Substitutions in a minibinder against a tetratrico peptide repeat protein

The target is the tetratrico peptide repeat group 5 domain-containing protein from Mycobacteriales, or possibly one domain of it.

Target sequence: MENLMTELGAAMTGDRSERKQKLEALWVRIESSAHASRCIAAHYIADVQGELDAEVEWDEVALAESAHVSDADLQAVHASLSVAGFMPSLHLNLAEGYRRQGRFAEASDRLQTSREFDFALDSALDPSYASGIREAQDRLATRIAAGDRTGQLSPSGGS

Starting binder sequence: QSAPEAIFDAMNVEQKRELVMLARFMAGLPLGSDDEEENAAFIKRFDPVMVVMFRQFADVIEERARRGHHHGDPEDDELEEELLRLVRAWRRRQ

All structures and binding effects here are computational predictions, with no experimental measurements behind them.

1. Swap in D47->P and the binder is predicted to end up weaker than the starting design. Binder D47, in a loop, rests against target H43 and Y44 and hydrogen bonds to Y44. Proline keeps only the H43 contact. Its ring cannot replace the carboxylate as a hydrogen-bond partner, which probably explains the loss. The starting design remains the current lead.

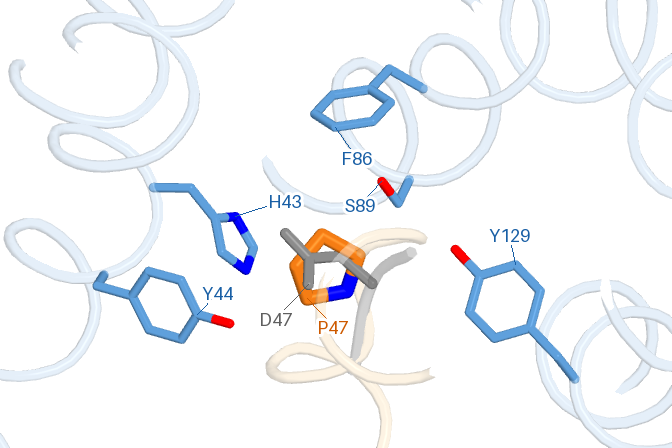
D47->P near target H43 and Y44, with the old side chain gray, the new one orange and target residues blue. In every panel, a dashed line is a polar contact in that particular model; the discussion ignores those that don't recur across predictions.

2. Scoring I7->K suggests poorer binding to the target. In binder helix 1, isoleucine lies against target G9. Lysine preserves that contact and adds a hydrogen bond to the backbone of target M5, yet the mutant is dropped. The surface left open by a glycine may suit a hydrophobic neighbor better than a charged one.

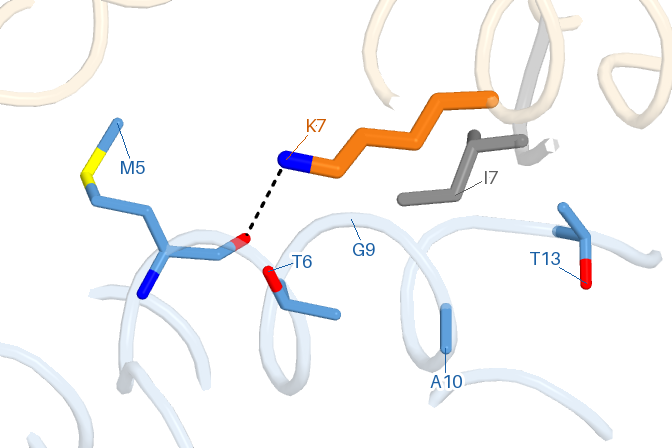
I7->K near target M5, T6 and G9.

3. Applied to the current lead, P48->A + R55->H is predicted to be about neutral for binding. Both sit in helix 4. Alanine keeps proline's contact with target F86 but loses Y129, while histidine gives up arginine's packing and hydrogen bond with target L125. These contacts may be dispensable, or offset by new salt bridges from binder K44. Neither substitution is kept.

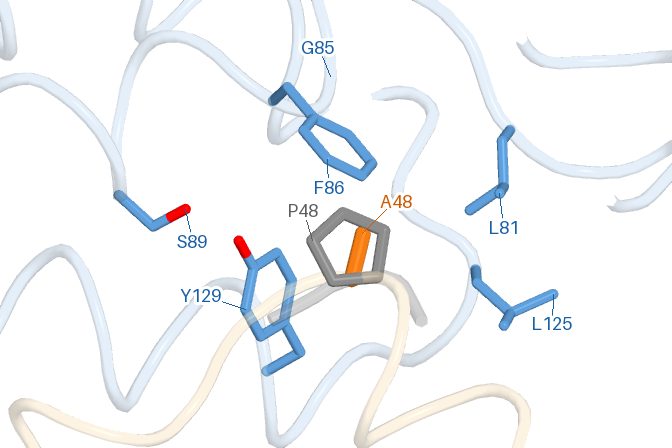
P48->A near target F86, L125 and Y129.

4. Swap in P48->I and the modelled binder ends up far weaker. Proline fits against target F86 and Y129, whereas isoleucine meets L81 and F86. The whole binder shifts, separating its I7 from target G9 and its D47 from target H43. Since alanine is tolerated, the likely problem is branched bulk in a tight space, and proline stays.

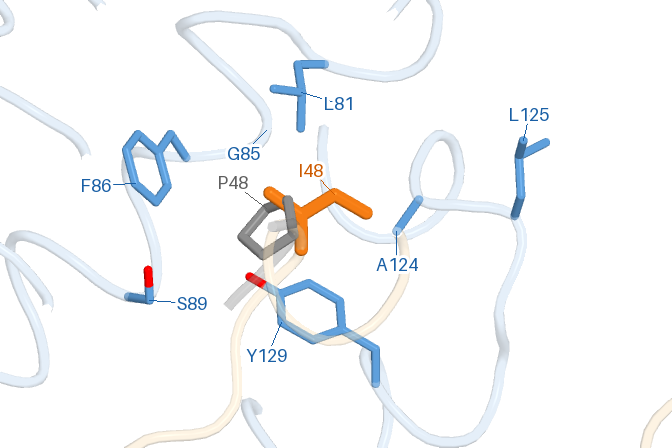
P48->I near target L81, F86 and Y129.

5. Scoring V52->N suggests much poorer binding. This helix 4 valine nestles against target M5 and H78. Asparagine retains H78 and hydrogen bonds to target S80, but loses M5. Burying an amide strips away its water, and the new bond apparently cannot repay both that cost and the lost hydrophobic contact. Valine is retained.

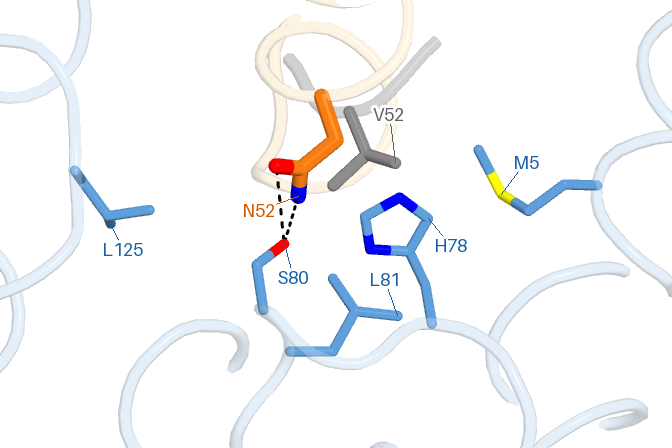
V52->N near target M5, H78 and S80.

6. Applied to this binder, I7->R + M26->R is predicted to be strongly detrimental. R7 adds target T6 to the existing G9 contact. In helix 2, R26 gains a salt bridge to target D126 but loses the backbone hydrogen bond to target S128. Binder R55 and R93 also let go of target L125 and S128, respectively. Disturbing this patch may compound the cost of a charge at position 7, though the effects cannot be separated. Both are discarded.

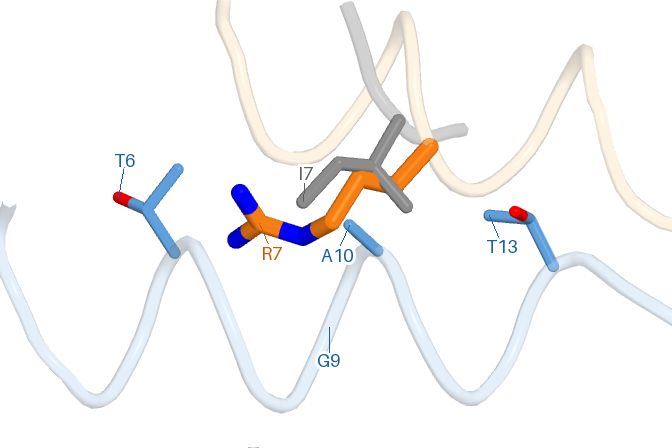
I7->R near target T6 and G9.

7. Swap in M11->H and the result is a stronger predicted binder. This loop residue leans on target T13 both before and after the substitution. Histidine is more rigid and polar than methionine, but the contacts do not explain the gain. The mutant becomes the current lead.

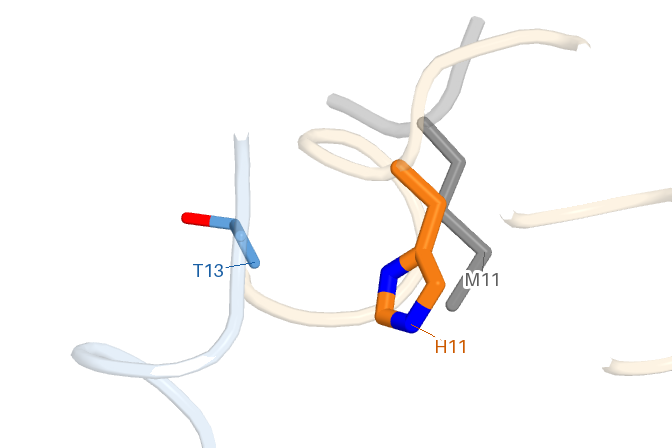
M11->H beside target T13, with the old binder laid onto the new pose.

8. Scoring Q15->D suggests better binding to the target. In the current lead, this helix 2 glutamine touches target G14 and hydrogen bonds to its backbone. Aspartate keeps the bond, moves its packing to target T13 and forms a salt bridge with target R16. Matching that positive charge is the likely benefit, and Q15->D is carried forward with M11->H.

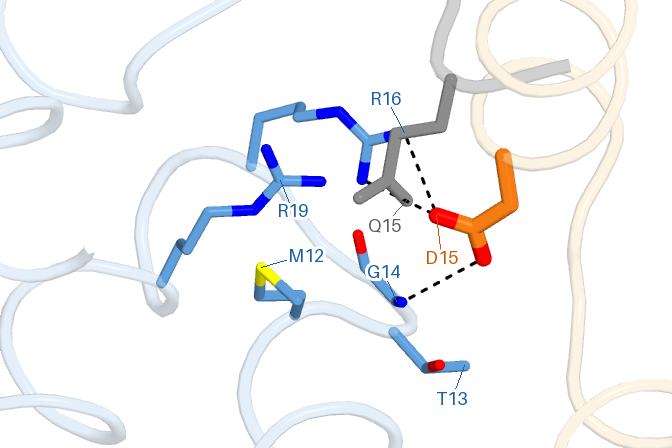
Q15->D near target T13, G14, R16 and R19.

9. Applied to the current lead, D15->E + E37->A is predicted to be detrimental to binding. The longer glutamate at binder position 15 still bonds to the backbone of target G14 but misses the salt bridge to R16. In helix 3, alanine loses E37's contact with target G151. An acid's reach may matter as much as its charge, although either substitution could be responsible. Neither is kept.

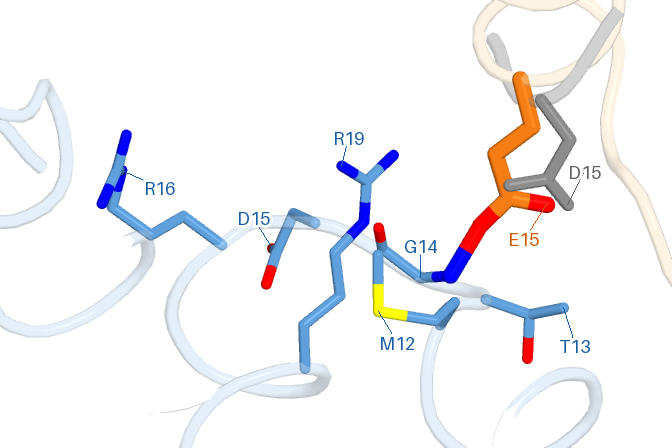
Binder D15->E near target T13, G14 and R16.

10. Swap in K44->A + F46->L and the binder is expected to end up stronger. K44, in helix 3, forms salt bridges with target D47, E55 and D59 but sits near the positive target R100. Alanine only grazes target L92, N93 and A136. In the adjoining loop, leucine preserves phenylalanine's contact with target Y129. Relief of charge repulsion or a better leucine fit could contribute, as could new contacts from binder N12 and E14 to target G14 and R16. Both substitutions join the current lead.

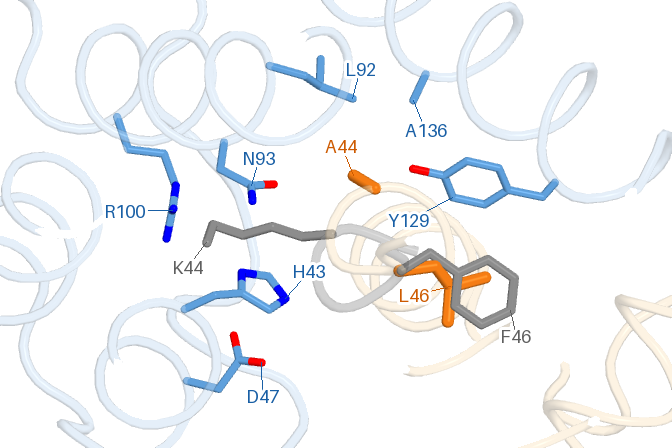
K44->A + F46->L near target D47, N93, R100 and Y129.

11. Scoring P48->F + V49->Q suggests far poorer binding. Phenylalanine extends to target L81 and G85, while glutamine puts a polar amide among valine's partners, target M5, I40, Y44 and F86. Binder D47 also loses its hold on target Y44. Crowding at position 48 would agree with the isoleucine mutant, but the glutamine may share the blame. The pair is dropped.

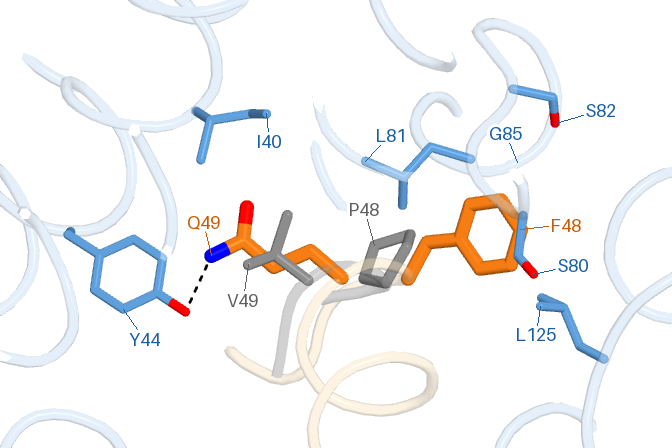
P48->F + V49->Q near target I40, Y44, L81 and G85.

12. Applied to this binder, A3->G + E18->D is predicted to weaken binding. Position 3, in helix 1, hardly reaches target T6 either way. E18, in helix 2, forms salt bridges with target R16 and R19, and the shorter aspartate loses them. That seems the likelier cause, though glycine can also loosen a helix. The current lead stands.

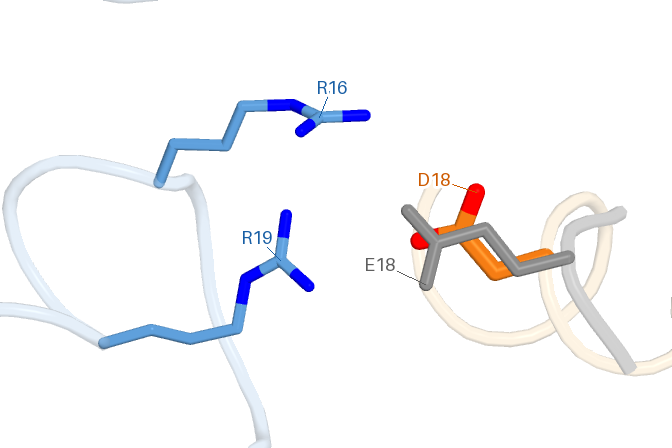
E18->D near target R16 and R19.

13. Swap in V49->A and the mutant is predicted to bind much like the current lead. In helix 4, alanine still touches target M5 and Y44 but no longer reaches I40 or F86. The site apparently tolerates a smaller nonpolar side chain, but without a gain the substitution is not adopted.

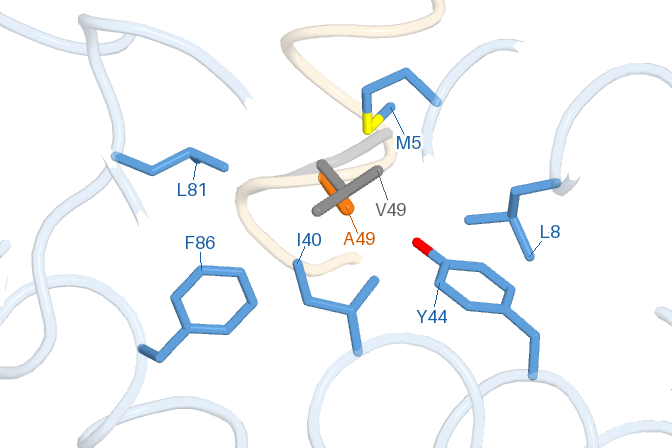
V49->A near target M5, I40, Y44 and F86.

14. Scoring A40->W + A41->M suggests essentially unchanged binding. In helix 3, A40 touches target R139. Tryptophan spreads further across target E96, A136, L140 and R143 and hydrogen bonds to E96, while position 41 makes no lasting contact either way. Losses elsewhere, including the salt bridge from binder E37 to target R139, may cancel the added packing. Both alanines stay.

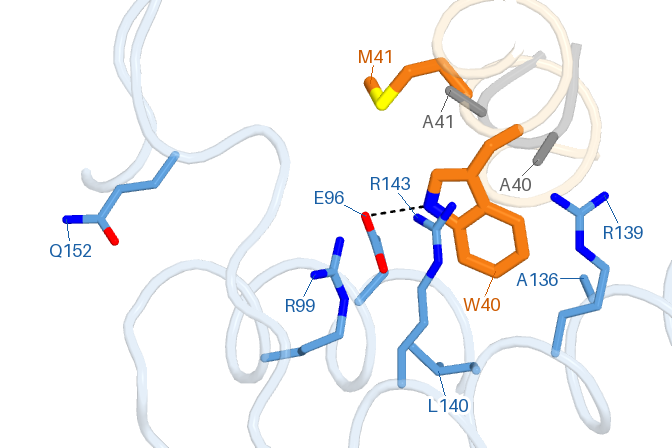
A40->W + A41->M near target E96, A136, R139 and R143.

15. Applied to the current lead, F57->L + D76->E is predicted to be roughly neutral. These positions, in helices 4 and 5, have no persistent target contact before or after, which fits the outcome. Binder N12 and E14 lose contacts with target G14 and R16, as they do with V49->A, so those interactions probably contribute little. Neither substitution is kept.

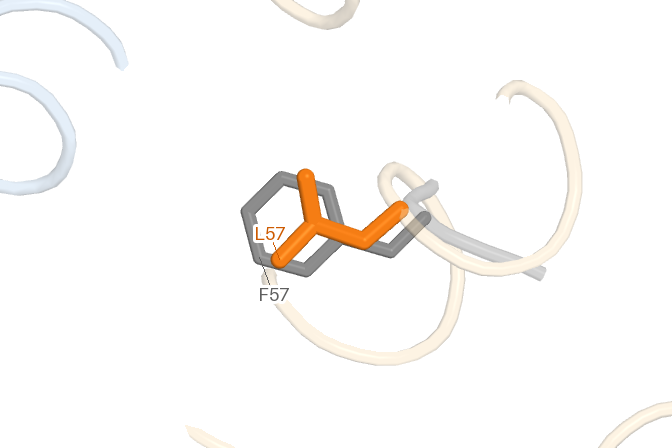
F57->L, with no target residue close enough to be drawn.

The best design overall is mutant 10, which carries M11->H + Q15->D + K44->A + F46->L. It has a confidently modelled interface and is predicted to bind far better than the starting design.

Final binder sequence: QSAPEAIFDAHNVEDKRELVMLARFMAGLPLGSDDEEENAAFIARLDPVMVVMFRQFADVIEERARRGHHHGDPEDDELEEELLRLVRAWRRRQ

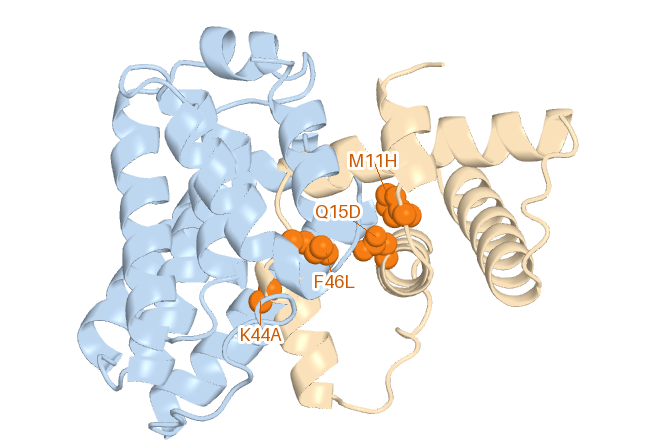
The whole final complex, with the target pale blue, the binder pale orange and side chains that differ from the start as orange spheres.

Against this target, the predictions favor a compact nonpolar center. Binder position 48 should stay small, as proline or alanine, beside target F86. Position 49 accepts valine or alanine, and position 52 does better with valine than with a polar amide against target M5 and H78. Next to them, binder D47 supplies a hydrogen bond to target Y44 that appears worth preserving.

Around that center, the predictions favor acids that reach target R16 and R19, with aspartate at binder position 15 and glutamate at 18. They also favor isoleucine at 7, histidine at 11, and alanine at 44 paired with leucine at 46, while retaining M26 near target D126 and S128 is the cautious choice. They disfavor positive charge at 7, proline at 47, bulk at 48 and amides in the hydrophobic center, even when such substitutions bring new contacts.